# Meeting a Four-Helix Bundle: A Minibinder Walk-Through

The target was a four-helix bundle protein from *Candidatus* Lokiarchaeota archaeon. The site on it posed a mixed chemical problem. Leu, Ile and Met side chains formed a long oily surface, Lys and Glu lined its edges, and Trp114 sat near the chain's end. A binder had to cover the oil without stranding the charges.

The starting design was an 80-residue minibinder of three helices. Helix 1 ran along the oily surface, helix 2 combined oily contacts with salt bridges, and helix 3 reached the target's Lys66. Structures and binding changes alike were predicted by computation, not measured in a laboratory.

Target sequence: MSKNITTIQIYKNTLKVLKELKIIKRESYDSVIKRLIFLPKSIIKIQEILNGIMQPISHGEGEQYKKEILEDLMKVLELISFLYEIKILKEYKGDYFSLENLKDELKKSMNKAWLF

Starting binder sequence: MKALYELAQIVIILMILAANASERGYRILKRLKKDLKKVFKMEEAAEESSSSSSEAQEKVNKAIEKVAKKYGPEVAELLQ

This is the structural model for those sequences.
Amino acid sequence: MSKNITTIQIYKNTLKVLKELKIIKRESYDSVIKRLIFLPKSIIKIQEILNGIMQPISHGEGEQYKKEILEDLMKVLELISFLYEIKILKEYKGDYFSLENLKDELKKSMNKAWLF
Amino acid sequence: MKALYELAQIVIILMILAANASERGYRILKRLKKDLKKVFKMEEAAEESSSSSSEAQEKVNKAIEKVAKKYGPEVAELLQ
């Protein structure tokens, strides 16, 4: 037993929905299910973490909250690494994870000198 | 503390690049993650010191600056 793979039974109409949710035809059902479970939670958590990072920095309180900011930066890196390694980000540009909105919010929240 | 802000910006840019399936961005992100873990461990040790937190905190600040200087140019190159 060299693989950690299992099977589940689902109704045919559930399978049809999973098939329609594939971004590309060759995407595995495992990838679809991982995307449905993890992506909404990860987007919400990333937004919360970034809000917690940017507020102290924008008010010059970065030194006071240095440990919390470092910890939150590590949490963001872990979340993105996980999403990348399960390969759900390669083909996905859906509405509930908007990189352009995230980029725009960061620009609004940051001091221009902070941007280099 | 300017270096902490620069580090946060680097992390955010790498997050965006990795989320857009940039393999090169993801490889840089993995290296940054390892270096950031070392900095966080230094910060934890500095907080547990009962004798002098100011000197230990300056060492952490320099480590943050070193990481930002290491990865800033690499990230800027990817954005071009």
């Amino acid at each position: 037993m060299s693989k950690n793979i299992t099977t589940i039974q689902i109704y045919k109409n559930t399978l049809k929905v999973l098939k329609e949710l594939k971004i590309i035809k060759r995407e595995s059902y495992d990838s679809v299910i991982k995307r449905l479970i993890f992506l909404p939670k990860s987007i919400i958590k990333i937004q919360e973490i970034l809000n917690g990072i940017m507020q102290p920095i924008s008010h010059g309180e970065g030194e006071q909250y240095k440990k919390e900011i470092l910890e939150d930066l590590m949490k963001v890196l872990e979340l993105i690494s996980f999403l990348y390694e399960i390969k759900i980000l390669k083909e996905y540009k859906g509405d509930y994870f908007s990189l352009e909105n995230l980029k725009d919010e960061l620009k609004k929240s940051m001091n221009k000198a902070w941007l280099f | 503390m300017k270096a902490l802000y620069e580090l946060a910006q680097i992390v955010i840019i790498l997050m965006i690049l990795a989320a857009n399936a940039s393999e090169r961005g993801y490889r840089i992100l993995k290296r940054l993650k390892k270096d950031l873990k070392k900095v966080f461990k230094m910060e934890e040790a500095a907080e547990e010191s009962s004798s002098s937190s100011s000197e230990a905190q300056e060492k952490v600040n320099k480590a943050i600056e070193k990481v930002a200087k290491k990865y800033g140019p690499e990230v800027a190159e990817l954005l071009q």

Each mutant was built on the current lead, which at first was the starting design.

## 1. Leu4→Phe

Leu4, on binder helix 1, packed against the target's Gly62, Lys66 and Ile69. This swap put an aromatic ring there.

So here's the deal with the Leu4→Phe variant: it was predicted to bind the target about the same. The lead stayed unchanged. Phe4 kept the old contacts and added Ile57 and Leu70, but a few contacts from helix 2 disappeared, which may have offset the gain.

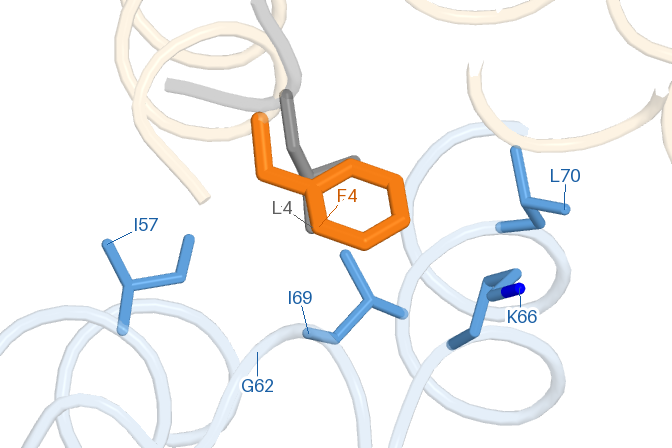
Leu4→Phe, with the old side chain in gray, the new one in orange and the target's Ile57, Gly62, Lys66, Ile69 and Leu70 in blue. Each close-up shows one of several predicted models, with close polar atoms joined by dashes; the description keeps to bonds found in a majority of the models.

## 2. Met15→Leu, Ala19→Tyr, Ala21→Gly

Met15 touched the target's Ile46, Val76 and Ile80; Ala19 touched Phe97; and Ala21, in the loop after helix 1, touched Lys90.

When these three swaps were introduced into the current lead, predicted binding was left essentially unchanged, and none was carried forward. Leu15 exchanged Ile46 for Leu50. Tyr19 reached Leu89, Phe97 and Leu102 and hydrogen-bonded to the backbone of Ser98, while Gly21 kept only faint contact. The larger Tyr surface may have been balanced by losses elsewhere in the trio.

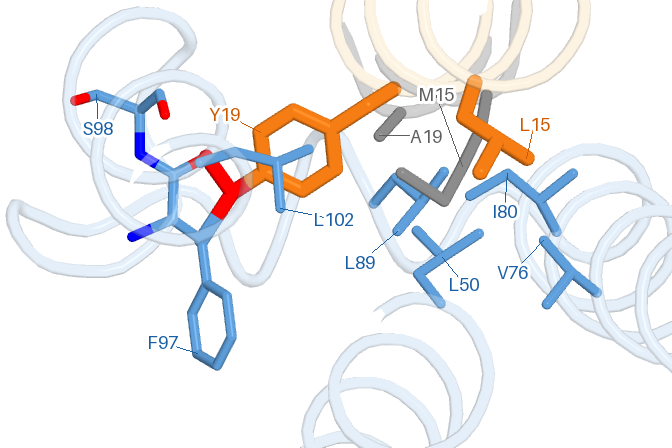
Ala19→Tyr and Met15→Leu, with the target's Leu50, Val76, Ile80, Leu89, Phe97, Ser98 and Leu102.

## 3. Lys2→Arg, Gln9→Asn, Ile64→Lys

Lys2 had no steady contact. Gln9 packed on the target's Trp114 and Leu115 and hydrogen-bonded to the backbone of Leu115. Ile64, on helix 3, packed on Lys66 and Leu70.

Versus the current lead, this triple mutant was predicted to bind far worse, so it was dropped. The modelled complex was too uncertain for its new contacts to be read. Lys64 would bring positive charge towards the target's Lys66, a plausible problem, but the swaps were not tested separately.

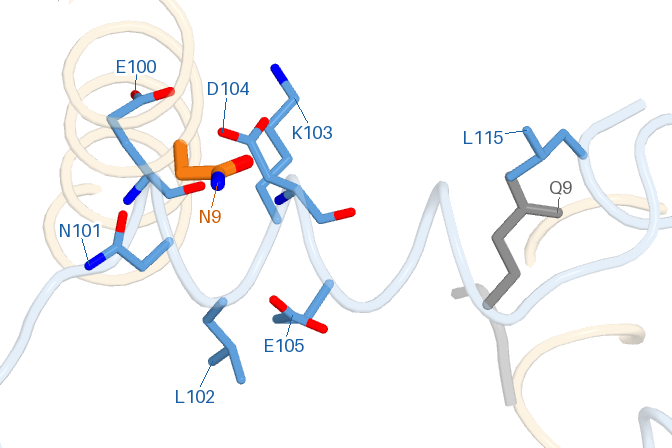
Gln9→Asn, laid onto the earlier design's pose, with the target's Glu100, Asn101, Leu102, Lys103, Asp104, Glu105 and Leu115.

## 4. Tyr5→Leu, Glu6→Tyr, Lys37→Ile

Tyr5 packed on the target's Ile57 and Trp114. Glu6 had no steady contact. Lys37, on helix 2, packed on Met74 and formed a salt bridge with Glu78.

The triple mutant's predicted affinity for the target was maintained, and the lead stayed as it was. Leu5 kept Ile57 but lost Trp114, Tyr6 found no steady partner, and Ile37 gave up the salt bridge. Binder Ile13 now packed on Trp114, perhaps covering part of the loss.

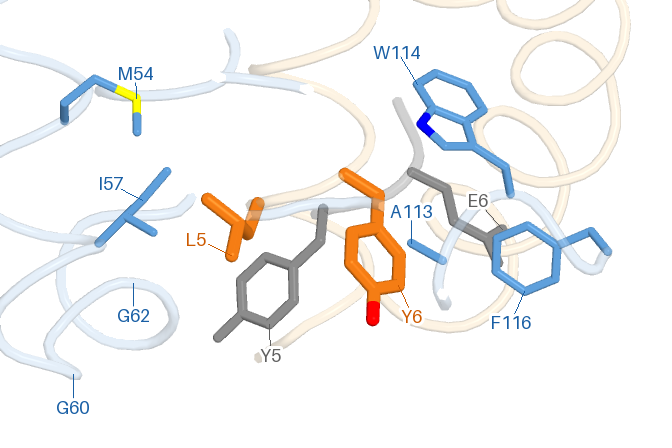
Tyr5→Leu and Glu6→Tyr, with the target's Met54, Ile57, Gly60, Gly62, Ala113, Trp114 and Phe116.

## 5. Ala19→Leu

Ala19 packed on the target's Phe97. This swap tried a larger oily side chain there by itself.

Note on Ala19→Leu: predicted binding stayed put, and Ala19 was retained. Leu19 kept Phe97 and added Ile80. The extra oily contact was apparently too modest to shift the prediction.

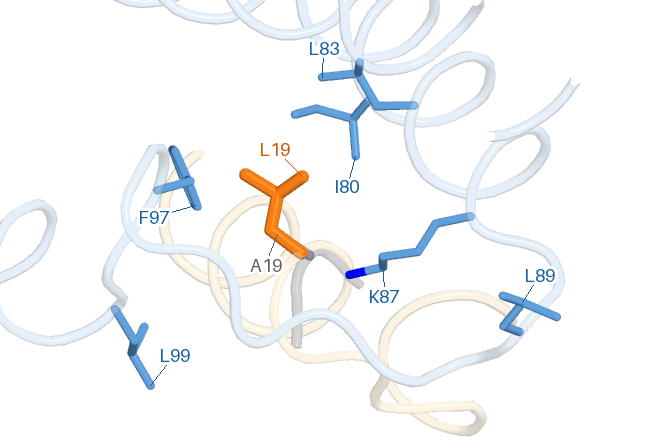
Ala19→Leu, with the target's Ile80, Leu83, Lys87, Leu89, Phe97 and Leu99.

## 6. Glu23→Lys, Tyr26→Leu, Glu47→Asn

All three positions lie on helix 2. Glu23 grazed the target's Tyr84. Tyr26 packed on Ser81, Tyr84 and Glu85 and hydrogen-bonded to Glu85. Glu47 packed on Lys67 and formed a salt bridge with it.

The predicted interface of this triple mutant was likely worse than that of the current lead, and the swaps were discarded. Leu26 kept only Tyr84, Asn47 merely grazed Lys67, and Lys23 had no steady contact. Losing polar partners probably hurt, though the share of each swap is unknown.

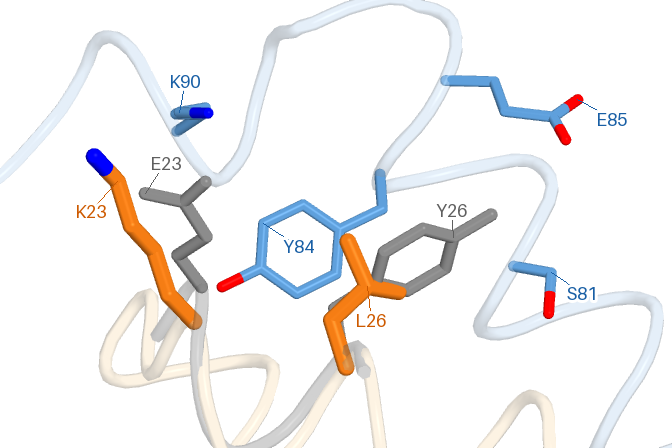
Tyr26→Leu and Glu23→Lys, with the target's Ser81, Tyr84, Glu85 and Lys90.

## 7. Asn61→Ser

Asn61, on helix 3, hydrogen-bonded to the target's Lys66. Ser is smaller but still polar.

So here's the deal with the Asn61→Ser variant: it was predicted to bind the target about the same, and Asn61 stayed in the lead. Ser61 also hydrogen-bonded to Lys66, which likely explains the small effect.

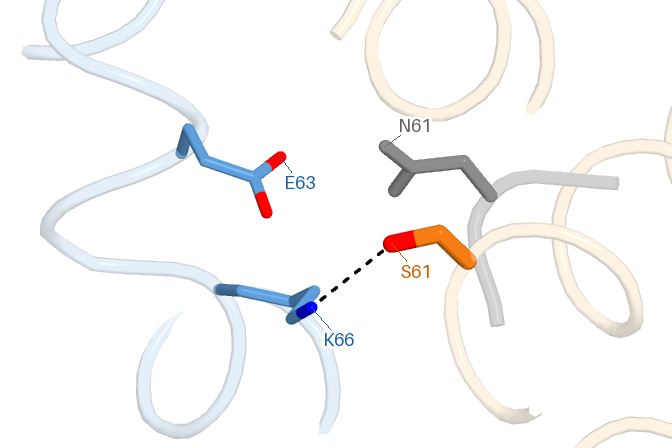
Asn61→Ser, with the target's Glu63 and Lys66.

## 8. Glu6→Gln

Glu6 still had no steady contact with the target. This swap removed its negative charge while keeping a similar size.

When Glu6→Gln was introduced into the current lead, predicted binding to the target was improved. Gln6 was carried forward. It packed on Trp114, perhaps because a neutral side chain sits more easily beside that ring than a charged one. Neutrality alone may not suffice, since Tyr6 had found no such contact in mutant 4.

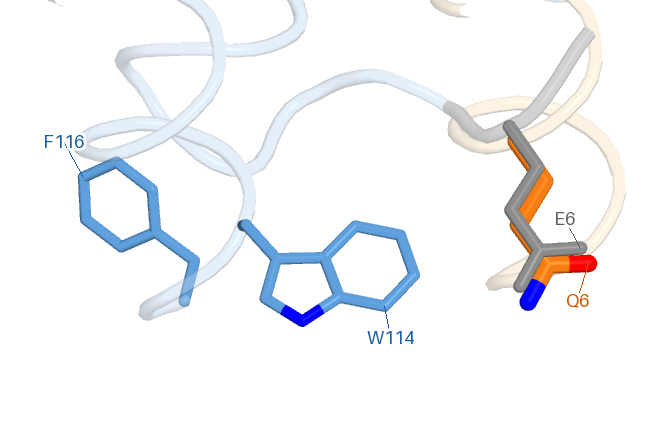
Glu6→Gln, with the target's Trp114 and Phe116.

## 9. Leu36→Phe

Leu36, on helix 2, packed on the target's Leu73 and Met74. The swap kept the position oily but made it bulkier.

Versus the current lead, which now held Gln6, Leu36→Phe was predicted to bind far worse, and Leu36 was kept. Phe36 actually touched more residues: Leu70, Leu73, Met74 and Leu77. Neighboring Leu7, Tyr26 and Lys33 each lost a contact, so the larger ring may have disturbed a close fit.

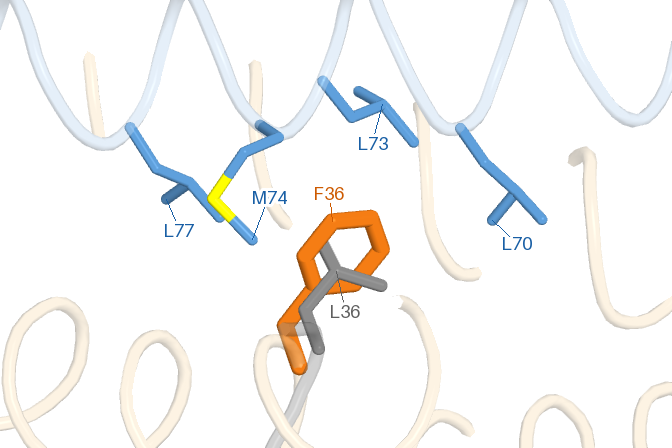
Leu36→Phe, with the target's Leu70, Leu73, Met74 and Leu77.

## 10. Gln9→Leu, Val11→Ala, Asn20→Glu

In the current lead, Gln9 packed on the target's Met110, Val11 on Leu73 and Leu77, and Asn20 only brushed Leu99.

The triple mutant's predicted affinity for the target was maintained, so the lead did not change. Leu9 and Ala11 made only weak contacts, while Glu20 gained a salt bridge with Lys103. That new charge pairing may have offset the thinner oily packing.

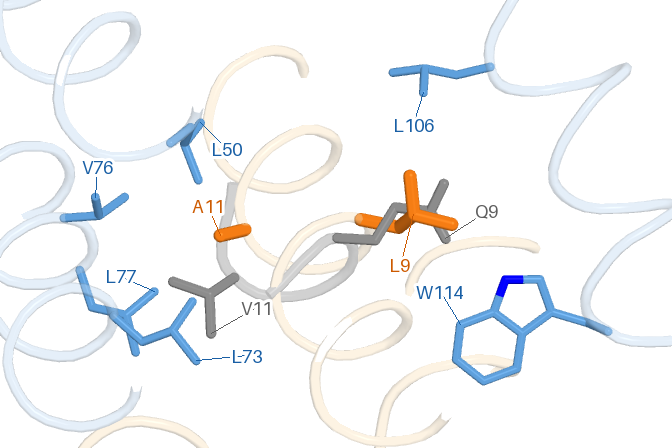
Gln9→Leu and Val11→Ala, with the old binder laid onto the new pose and the target's Leu50, Leu73, Val76, Leu77, Leu106 and Trp114.

## 11. Met15→Phe, Ala19→Phe, Phe40→His

Met15 packed on the target's Leu50 and Ile80, Ala19 on Phe97, and Phe40, on helix 2, on Leu70 and Glu71.

Note on this triple mutant: predicted binding went up, and all three swaps joined the lead. Phe15 packed on Ile46, Ile80, Leu83 and Leu102; Phe19 on Ile43, Tyr92, Phe97 and Leu99. His40 hydrogen-bonded to Glu71 and packed on Met74. Wider aromatic coverage probably helped, but the trio's gain cannot be divided.

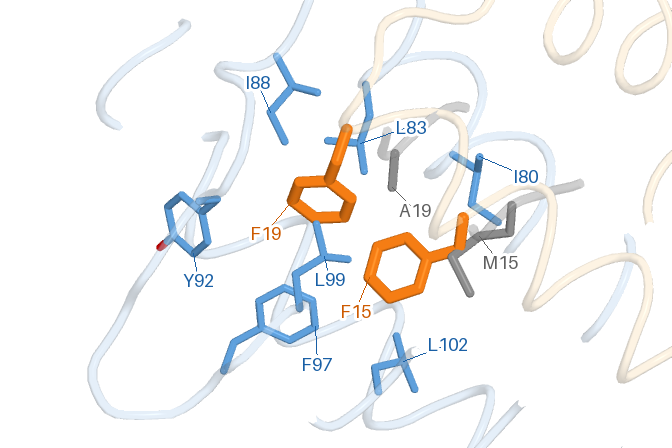
Met15→Phe and Ala19→Phe, with the target's Ile80, Leu83, Ile88, Tyr92, Phe97, Leu99 and Leu102.

## 12. Leu7→Trp, Tyr26→Lys, Pro73→Leu

Leu7 packed on the target's Leu73. Tyr26 packed on Ser81, Tyr84 and Glu85 and hydrogen-bonded to Glu85. Pro73, on helix 3, had no steady contact.

The predicted interface of this triple mutant was likely far worse than that of the current lead, and it was rejected. No reliable placement emerged, so new contacts could not be assigned. Trp7's bulk and the loss of Tyr26's ring are both possible causes.

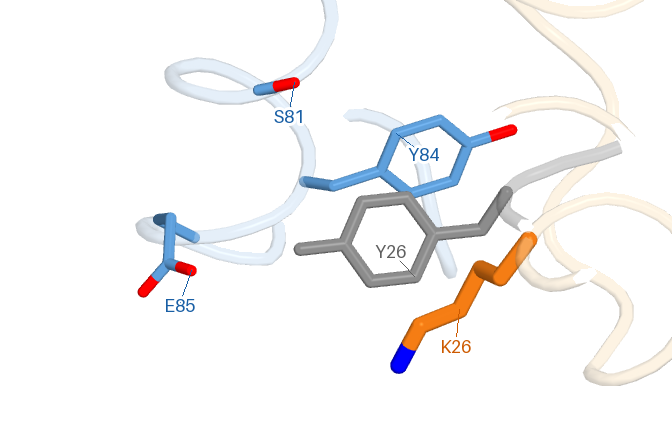
Tyr26→Lys, with the target's Ser81, Tyr84 and Glu85.

## 13. Gln9→Leu

In the current lead, Gln9 only skimmed the target's Ala113 and Phe116. Here Leu9 was tried alone.

So here's the deal with the Gln9→Leu variant: it was predicted to bind the target about the same, and Gln9 stayed. Leu9 packed on Ser109 and Met110, but binder Phe15 lost Leu102 and Ile16 traded Lys103 for Phe97. These shifts may have cancelled the benefit.

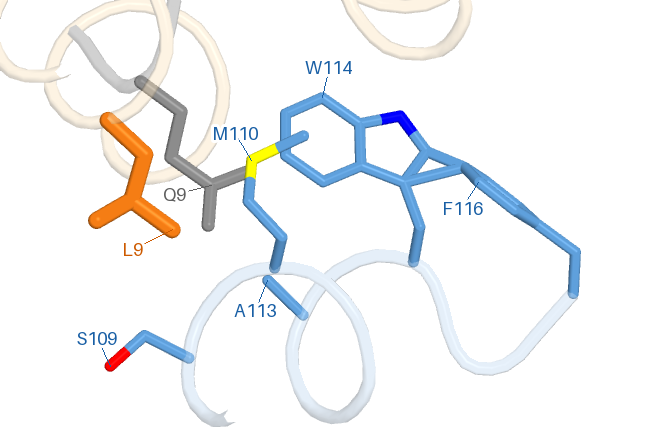
Gln9→Leu, with the target's Ser109, Met110, Ala113, Trp114 and Phe116.

## 14. Leu36→Asp

Leu36 again packed on the target's Leu73 and Met74. This swap replaced its oily side chain with a short, negatively charged one.

When Leu36→Asp was introduced into the current lead, predicted binding to the target was severely weakened, and Leu36 remained. The model settled on no dependable pose. A charge facing an oily patch is the likely reason.

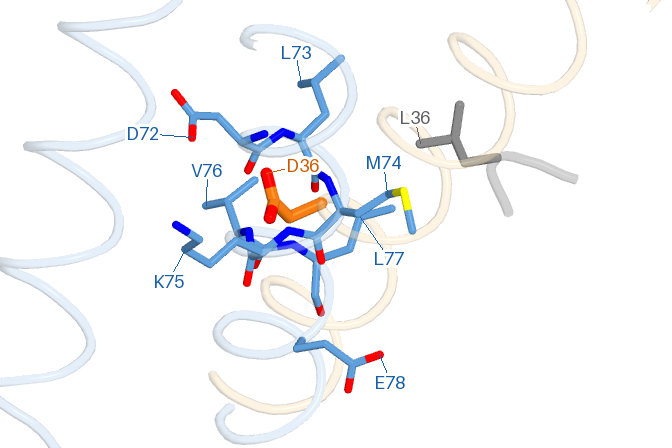
Leu36→Asp, laid onto the earlier design's pose, with the target's Asp72, Leu73, Met74, Lys75, Val76, Leu77 and Glu78.

## 15. Ala18→Met, Glu43→Tyr, Ile64→Arg

Ala18 packed on the target's Leu83 and Tyr84, and its backbone hydrogen-bonded to Tyr84. Glu43 packed on Lys67 and Leu70, and Ile64 on Lys66 and Leu70.

Versus the current lead, this triple mutant was predicted to bind far worse, and nothing was kept. Its pose was too uncertain to interpret. Arg64, like Lys64 in mutant 3, would put positive charge near Lys66, but the other swaps could equally be responsible.

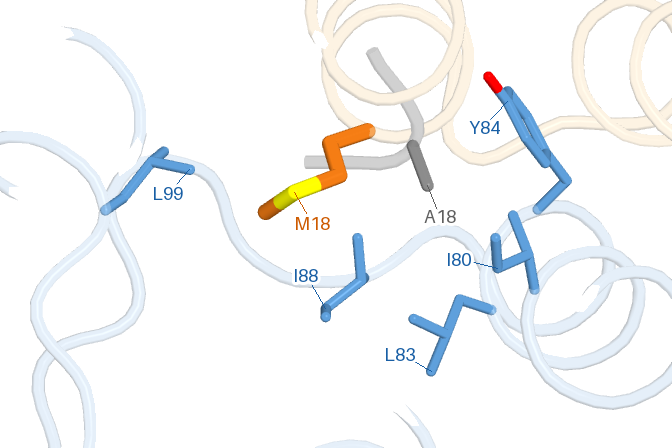
Ala18→Met, laid onto the earlier design's pose, with the target's Ile80, Leu83, Tyr84, Ile88 and Leu99.

## 16. Met1→Tyr, Ile16→Phe, Asn20→Tyr

Met1 grazed the target's Glu63, Ile16 packed on Lys103 and Leu106, and Asn20 had no steady contact.

The triple mutant's predicted affinity for the target decreased sharply, and the lead stood. Yet Tyr1 packed on Gly62, Phe16 on Leu102 and Leu106, and Tyr20 on Leu99 and Leu102, with a hydrogen bond to Leu99's backbone. Phe15 and Phe19 each lost one contact, but the contacts do not adequately explain so large a drop.

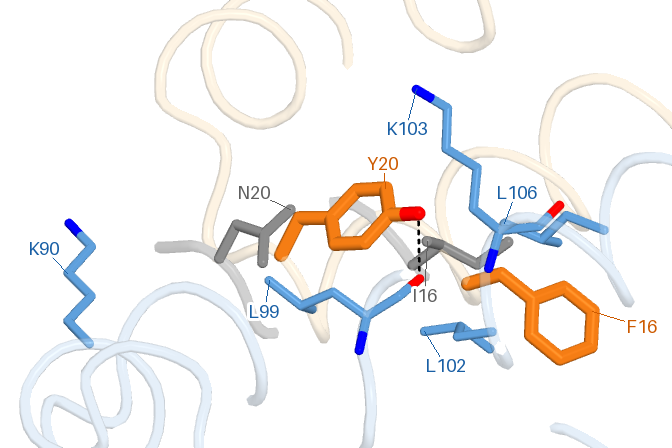
Ile16→Phe and Asn20→Tyr, with the target's Lys90, Leu99, Leu102, Lys103 and Leu106.

## 17. Asn20→Glu

Asn20 had no steady contact with the target. This swap introduced a negative charge by itself.

Note on Asn20→Glu: predicted binding stayed put, and Asn20 was retained. Glu20 formed a salt bridge with Lys103, matching opposite charges, but that pairing seemingly added little overall.

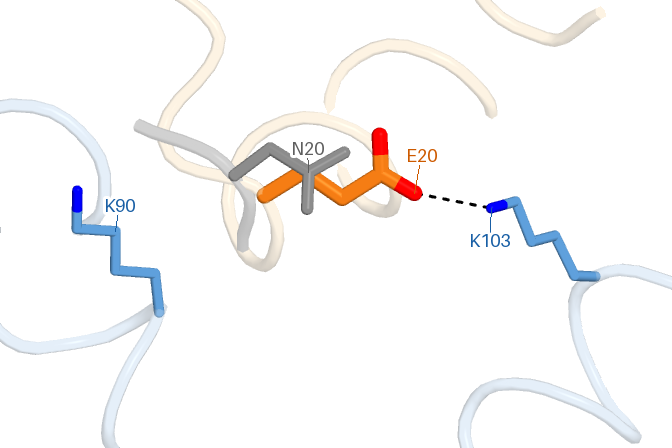
Asn20→Glu, with the target's Lys90 and Lys103.

## 18. Ile13→Ala, Ile16→Val, Gly25→Ala

Ile13 skimmed the target's Phe116, Ile16 packed on Lys103 and Leu106, and Gly25, on helix 2, brushed Tyr84.

The predicted interface of this triple mutant was likely better than that of the current lead, and all three swaps were adopted. Ala13 packed on Met110, Val16 added Leu102, and Ala25 packed on Tyr84. Smaller side chains at 13 and 16 may have allowed a closer fit, though the gain belongs to the trio.

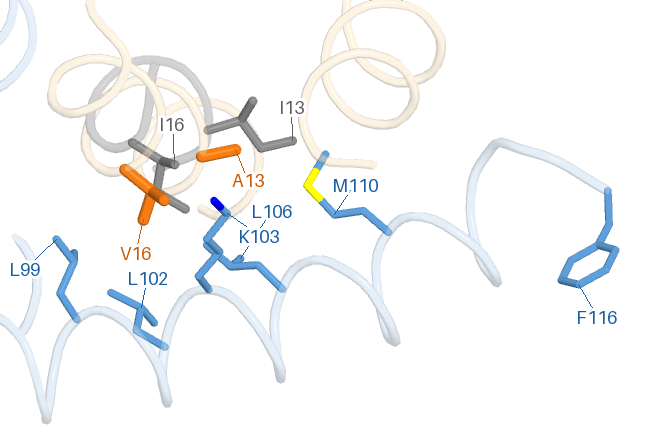
Ile16→Val and Ile13→Ala, with the target's Leu99, Leu102, Lys103, Leu106, Met110 and Phe116.

## The final design

This last mutant was the overall best, predicted to bind far better than the starting design. It carried Gln6, Ala13, Phe15, Val16, Phe19, Ala25 and His40.

Final binder sequence: MKALYQLAQIVIALFVLAFNASERAYRILKRLKKDLKKVHKMEEAAEESSSSSSEAQEKVNKAIEKVAKKYGPEVAELLQ

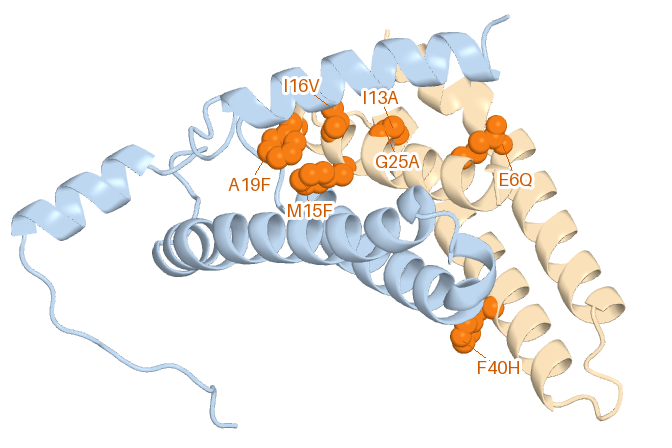
The whole final complex, with the target in pale blue, the binder in pale orange and the side chains that differ from the start as orange spheres.

## What this target wants from a binder

The predictions favored an oily helix 1 fitted to the target's Leu and Ile surface. Leu7, Val11, Ile12, Phe15, Val16 and Phe19 carried much of that contact in the final model. Phe at 15 and 19 arrived with a gain, but only together and alongside His40; Leu19 alone changed little. Val16 and Ala13 also came with a gain, whereas Phe16 belonged to a failed trio, so added bulk was not reliably useful.

On helix 2, Leu36 gave the clearest lesson: both Phe and Asp, each tested alone, were predicted to be far worse. That position favored a medium-sized oily side chain. Tyr26, facing Tyr84 and Glu85, was best left alone, since both of its replacements sat in losing groups. Around the edges, Lys33 and Glu47 paired with the target's Glu78 and Lys67, and His40 met Glu71.

Near Trp114, neutral Gln6 was favored over Glu6. On helix 3, an oily Ile64 seemed safer than Lys or Arg beside the target's Lys66, although neither was tested alone. Positions 4, 9, 20 and 61 tolerated Phe, Leu, Glu and Ser respectively, with little predicted change.

The predictions therefore favored close oily packing, matched charges at the edges, and caution with bulk. Counting contacts was not enough: Phe36 and the mutant 16 trio gained contacts yet were predicted to bind far worse.